Researcher: How does a binder grip a surface where greasy leucine, methionine and proline side chains lie among charged arginines, lysines and glutamates? That is the problem at this largely helical site on AF_1724, an uncharacterized protein from Archaeoglobus fulgidus.

The target sequence is: MEEKFRNCILGLAVGDALGMPVEGLSIENIRQLYGEVRDFLPSPYGDLNAGEWTDDTEQMVVLAESILETVYFDPENFAERLKRWFLETNSRRIGPSSTKAISNLMRGVHWTRAGVFSDTCGAAMRVAPIGLVYHFSLNLVERYAEISARVTHTGTAAIGGAVAVAVAIACNVLDFSDEEMLEEVLRRVEAYDNLLAEKIRYANEISDRDVEYAVEKLGNSISSLDVVPMAFYSYFAGKDFEESLIKAVNAGGDADSIAAICGAIKGAKGFAIPERWLEGLKDREFLEELATKLYELHMRIVKLT

The starting nanobody is: QVQLQESGGGLVQAGGSLRLSCAASGYIDESDAMGWYRQAPGKEREFVAAISRTGDTYYADSVKGRFTISRDNAKNTVYLQMNSLKPEDTAVYYCAAMYEEGFTYTEYWGQGTQVTVSS

Computed backbone of the complex, before any changes:
Amino acid sequence: MEEKFRNCILGLAVGDALGMPVEGLSIENIRQLYGEVRDFLPSPYGDLNAGEWTDDTEQMVVLAESILETVYFDPENFAERLKRWFLETNSRRIGPSSTKAISNLMRGVHWTRAGVFSDTCGAAMRVAPIGLVYHFSLNLVERYAEISARVTHTGTAAIGGAVAVAVAIACNVLDFSDEEMLEEVLRRVEAYDNLLAEKIRYANEISDRDVEYAVEKLGNSISSLDVVPMAFYSYFAGKDFEESLIKAVNAGGDADSIAAICGAIKGAKGFAIPERWLEGLKDREFLEELATKLYELHMRIVKLT
Amino acid sequence: QVQLQESGGGLVQAGGSLRLSCAASGYIDESDAMGWYRQAPGKEREFVAAISRTGDTYYADSVKGRFTISRDNAKNTVYLQMNSLKPEDTAVYYCAAMYEEGFTYTEYWGQGTQVTVSS
Repeated sequence: MEEKFRNCILGLAVGDALGMPVEGLSIENIRQLYGEVRDFLPSPYGDLNAGEWTDDTEQMVVLAESILETVYFDPENFAERLKRWFLETNSRRIGPSSTKAISNLMRGVHWTRAGVFSDTCGAAMRVAPIGLVYHFSLNLVERYAEISARVTHTGTAAIGGAVAVAVAIACNVLDFSDEEMLEEVLRRVEAYDNLLAEKIRYANEISDRDVEYAVEKLGNSISSLDVVPMAFYSYFAGKDFEESLIKAVNAGGDADSIAAICGAIKGAKGFAIPERWLEGLKDREFLEELATKLYELHMRIVKLT
Repeated sequence: QVQLQESGGGLVQAGGSLRLSCAASGYIDESDAMGWYRQAPGKEREFVAAISRTGDTYYADSVKGRFTISRDNAKNTVYLQMNSLKPEDTAVYYCAAMYEEGFTYTEYWGQGTQVTVSS
């Protein structure tokens, strides 16, 4: 169990760092520049070194630290920590919906009203700690994922995307088969956004097709309607962690979010992360310690209930 | 467009005090936040302190209890009172204002003022 927590957190950060240099590129641009991305690269804009991650991992850390402090999810604590993070971060890759929502919070709008009506993937990309800590109750995982999304996003695909990712992680920690996990995800996501549920189902159906076909059918924009199905496609299409992450990164578009989510779900299943990626990852030891703290929190909660 | 100008930097001995000022050419009470950041040679720019639109204050752990941020909207000015200065506080200090307009995030930065703390 602790290994799954570790590989989920590290897998998210590895995916983020792998996708970071090719964010916004098409599959064709990636082929021309690199052939196929298989390892960390520096940012073409000079803002990040190879193995450095972005707001995806940073916001995941914010959520993790919030629940480590409050034990159970507290949206007021999370909102306050997001404001502090926004002021402190050196990241210049903060999504527009998250920016607007945190601006609302800084202007004194209560977290129940600060969220933006948007379907961008910012809520889904950070939600892993909820799926890890509360995996003993899929209903609690769903409720906390929904509430955590609403702090910044009120679009039905954004909320449904956060639920999908958190439930998939929880199911994988519980050793569900891929079929059992998908069934549980789809049943819950349908209540939020039918199109998202349909695209996640289709992501599984086309898992034998190549990445170019998947991007044509599912999309690779910053929308949860694209990112979340593409992350599930990459999860199903790869036979191990490495193959899944290479497919996710080479999808292009919002590649860091696609790969971060794929890496979290794949790591939660217990797939081993290639050591070369762990050796190159910024702040590996910090992330390992964070995963250990989340596991210890889970164990403490289970002992009390 | 907002223009920011820092002043009040200089050379000071450890344990001393300085007060930085940031004059703005726009309405600073319309910003989401205004703050101070610093950059030492060879290091990344780091957060020092900020004041939100609601007047809430935020501090880096390294400066809590020593530095105080404040805002005077009538003068369009943000201040950083720096007490008990340490050699580690040596850096170029930048004032920043943060605005959101139509889902576009805009940061305005000053030119910076040097603070040097001798041991």

Modeller: The structures, and whether each mutation helps or hurts binding, are computed predictions that no measurement has confirmed. Numbering runs sequentially along each chain and follows no antibody scheme.

Researcher: What does S52Y do in the binder's CDR2?

Modeller: It is predicted to be neutral. Serine only grazes target M106, whereas tyrosine rests against both M106 and L87. Other contacts shift too, with binder Y58 trading its hydrogen bond to target E80 for one to E88, so gains and losses may cancel. The start remains the running best.

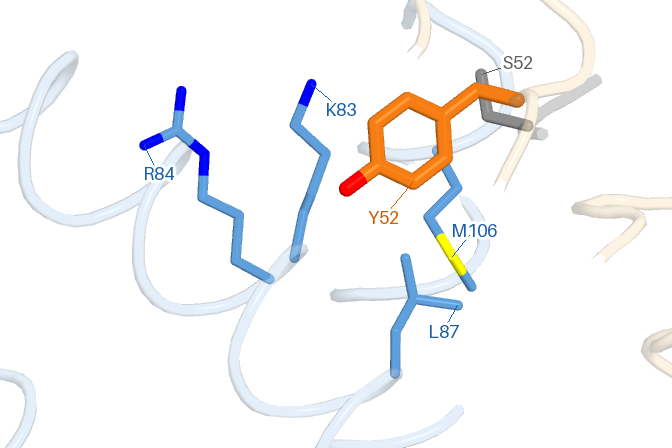
S52Y near target K83, R84, L87 and M106, with the old side chain gray, the new one orange and target residues blue. Each close-up shows one of several predicted models, with close polar atoms joined by dashes; only those that persist from model to model count as bonds in the text.

Researcher: And R53Y, next door?

Modeller: That brings a large predicted gain and becomes the running best. The binder's arginine lies against target R107, putting two positive charges together. Tyrosine keeps the contact without the charge, and the backbone of binder E30 gains a hydrogen bond to R107. Relief of repulsion is the likely reason.

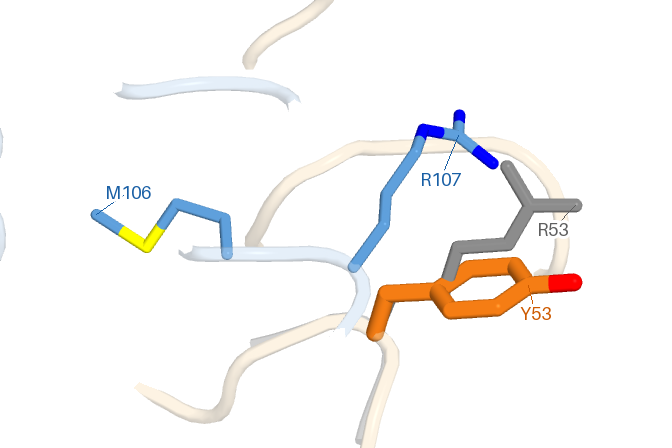
R53Y with target M106 and R107.

Researcher: What about F103I, in CDR3?

Modeller: The variant is predicted to bind more weakly. Phenylalanine lies across target P96, K100 and V116, while isoleucine finds no lasting contact, probably because its shorter, branched side chain cannot span that patch. F103 stays.

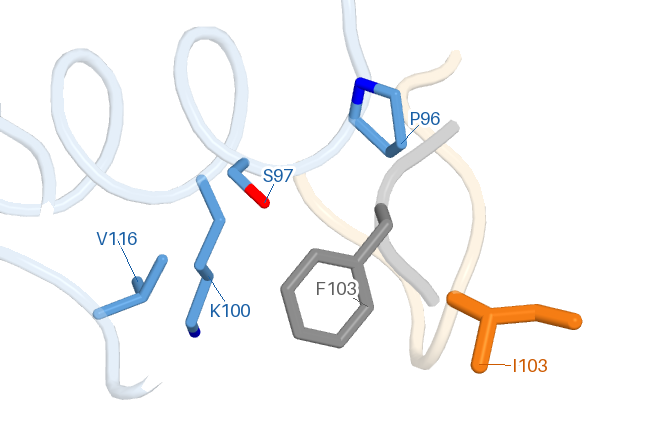
F103I with target P96, S97, K100 and V116.

Researcher: How does F103L compare with the running best?

Modeller: It is also a predicted loss and is dropped. Leucine likewise fails to settle on the target, and a new contact between binder E107 and target R92 does not compensate. Hydrophobicity alone seems insufficient here.

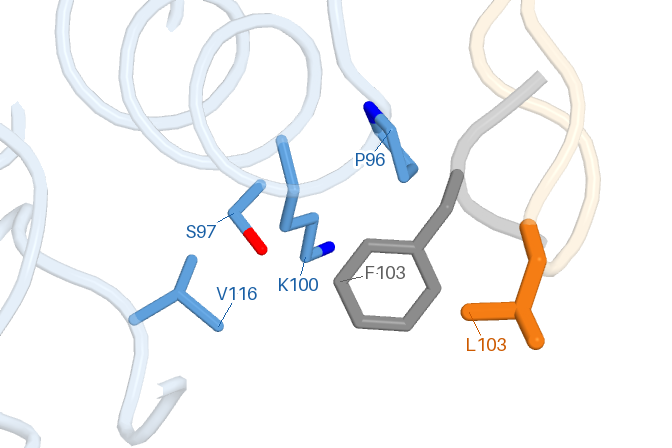
F103L beside target P96, S97, K100 and V116.

Researcher: What happens with E100S, in the same loop?

Modeller: It is computed to be favorable and joins R53Y in the running best. Glutamate touches target T99, K100 and S103 and forms a salt bridge with K100. Serine exchanges all that for a hydrogen bond to S103. Perhaps the salt bridge does not repay the cost of stripping water from a carboxylate.

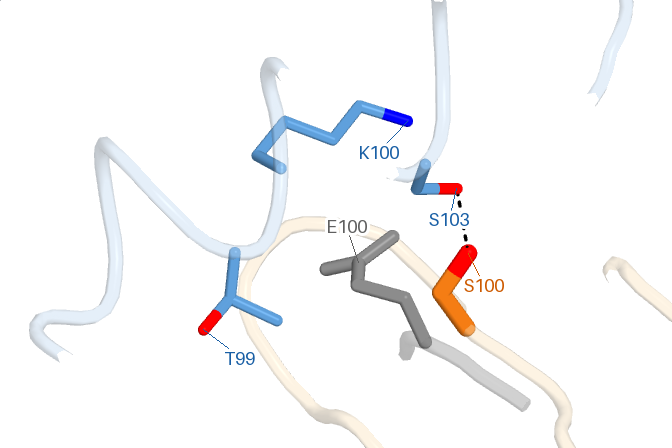
E100S with target T99, K100 and S103.

Researcher: Back in CDR2, what does Y59E do?

Modeller: Predicted binding is essentially unchanged, so tyrosine stays. Both residues hydrogen-bond to target R84 through the backbone, and the added negative charge makes no salt bridge with that arginine.

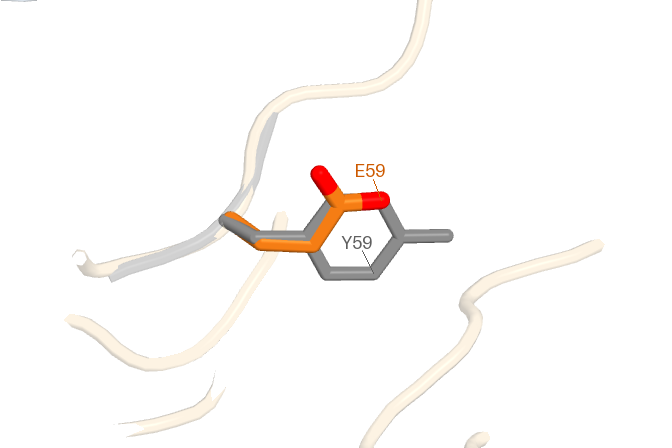
Y59E, with no target residue close enough to be drawn.

Researcher: And F103W?

Modeller: This mutation is predicted to be neutral, and the running best keeps phenylalanine. Tryptophan covers the same target residues, P96, K100 and V116. Elsewhere, the backbone of binder G102 gains a hydrogen bond to target K100, while binder E107 loses its salt bridge to target R92. Taken with isoleucine and leucine, this suggests that the patch needs a broad aromatic face.

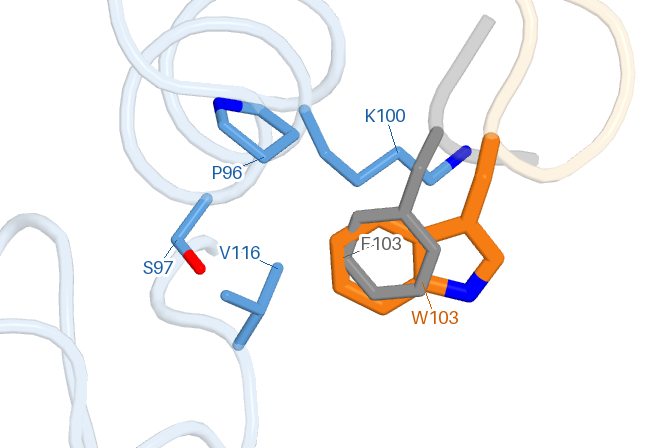
F103W with target P96, S97, K100 and V116.

Researcher: How does S52N fare?

Modeller: There is no clear predicted gain or loss, so it is set aside. Asparagine meets target M106 more fully than serine and hydrogen-bonds to its backbone. Changes elsewhere are mixed: binder E30 gains a salt bridge to target R107, but binder R45 approaches the like charge of target R92.

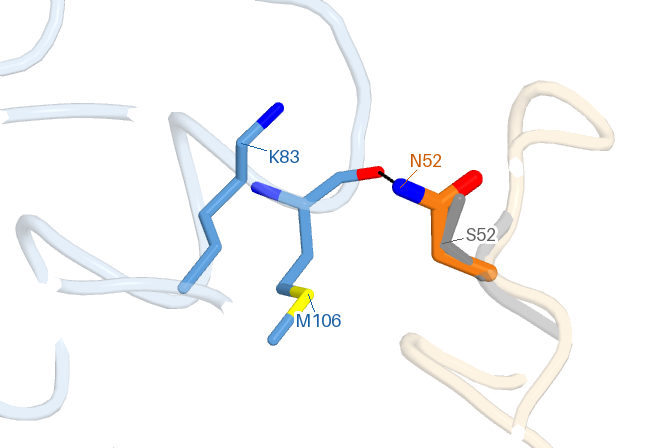
S52N with target K83 and M106.

Researcher: And S52T at that position?

Modeller: This variant is predicted to bind more tightly and becomes the running best. Threonine turns serine's glancing touch on target M106 into steady packing. Tyrosine and asparagine reach M106 too, so contact alone cannot explain the result. Threonine's compact, branched shape may let it fit with less rearrangement.

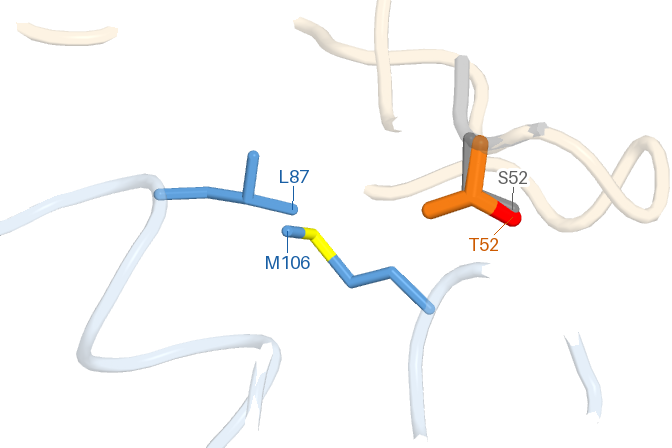
S52T with target L87 and M106.

Researcher: What comes of T54I, further along CDR2?

Modeller: It is computed to make little difference, and T54 stays. Isoleucine keeps threonine's contact with target R107 and extends to G108. Among several other shifts, binder D61 loses its salt bridge to target R84, which may offset the added packing.

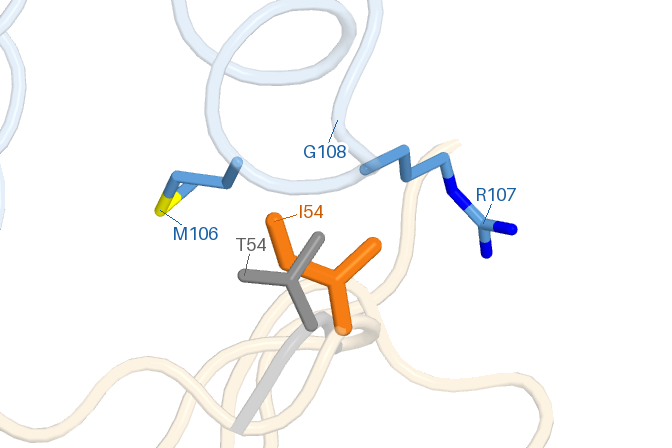
T54I with target M106, R107 and G108.

Researcher: What does the trial of S100T in CDR3 show?

Modeller: A slight predicted gain, which is carried into the running best. Serine's hydrogen bond to target S103 gives way to packing against K100 and S103, and binder Y105 and E107 both settle against target R92. The extra methyl group plausibly fills a little space without bringing back glutamate's charge.

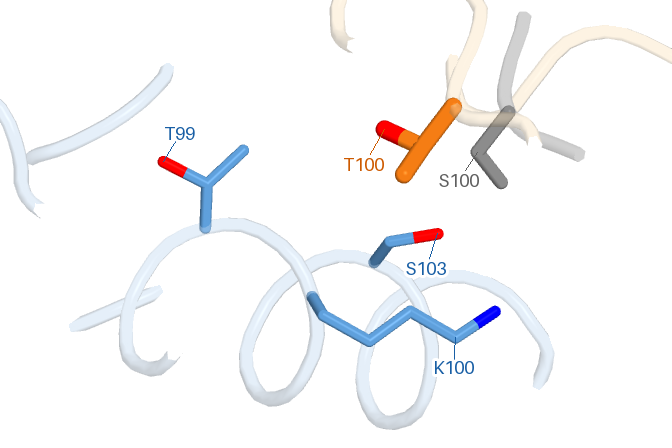
S100T with target T99, K100 and S103.

Researcher: How does Y59E behave on this background?

Modeller: Again it is predicted to be neutral and is not kept. The backbone hydrogen bond to target R84 persists, as it needs no particular side chain. Binder F103 and Y105 lose touch with target S97 and R92 respectively, with little apparent effect.

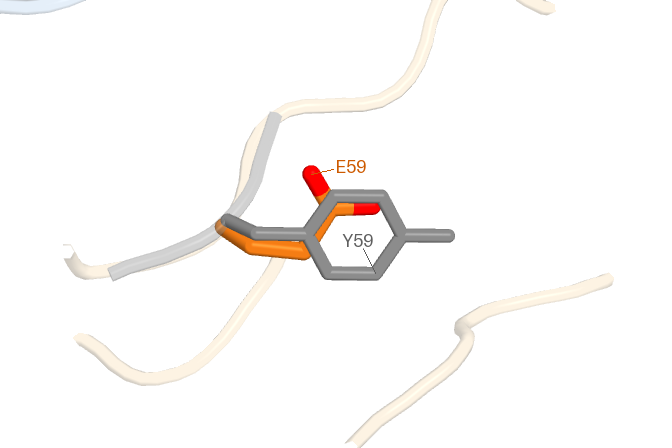
Y59E on this background, with no target residue near enough to show.

Researcher: What about Y105F, in CDR3?

Modeller: Computed binding stays about level, so Y105 remains. Without the hydroxyl, the ring still sits against target F86 and T99, although it loses R92. The ring therefore seems to matter more than the hydroxyl.

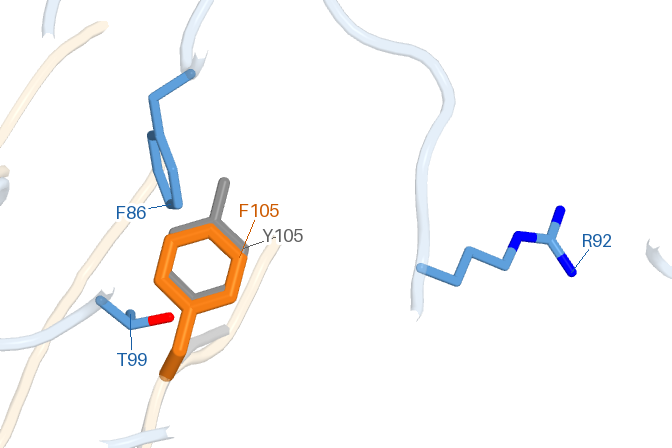
Y105F with target F86, R92 and T99.

Researcher: And Y59W, in CDR2?

Modeller: No real change is predicted, and the running best stands. Tryptophan makes the same backbone hydrogen bond to target R84 as tyrosine and glutamate, with minor shifts in packing elsewhere. The side chain here appears to contribute little.

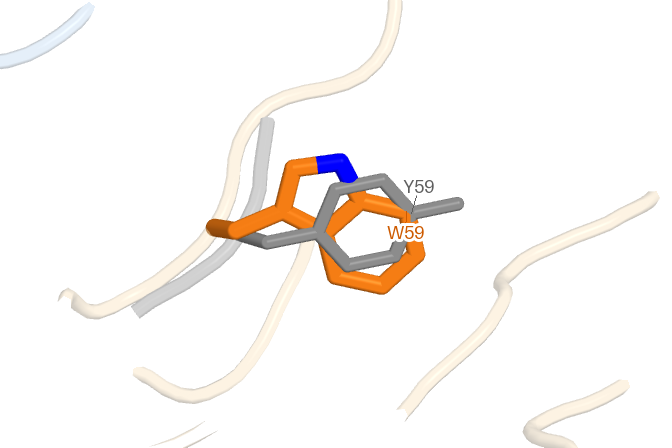
Y59W, with no target residue within drawing range.

Researcher: Which design comes out best overall?

Modeller: The one carrying S52T, R53Y and E100T, the last reached by way of serine. It is predicted to bind far more tightly than the start, and its interface is modelled with confidence.

Its sequence is: QVQLQESGGGLVQAGGSLRLSCAASGYIDESDAMGWYRQAPGKEREFVAAITYTGDTYYADSVKGRFTISRDNAKNTVYLQMNSLKPEDTAVYYCAAMYTEGFTYTEYWGQGTQVTVSS

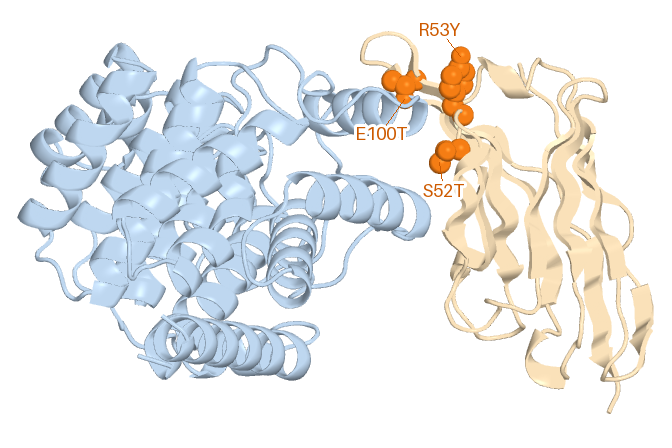
The whole final complex, with the target pale blue, the binder pale orange and side chains that differ from the start as orange spheres.

Researcher: So what does this target want from a binder?

Modeller: The predictions favor an uncharged residue, here tyrosine, at binder position 53 against target R107, and an aromatic ring at 103 over target P96 and K100. They prefer compact threonines at 52, beside target M106, and at 100, beside target K100 and S103. Either tyrosine or phenylalanine serves at 105, while 59 contributes through its backbone. Binder F47, A50, Y58 and M98 surround target L87, and binder D32 pairs with target R107, though no trial tests these positions.

The predictions argue against a positive charge at 53, isoleucine or leucine at 103, and glutamate at 100, even with a lysine to pair with. Larger side chains at 52 and 54 add contacts without a predicted gain once they exceed the size of threonine.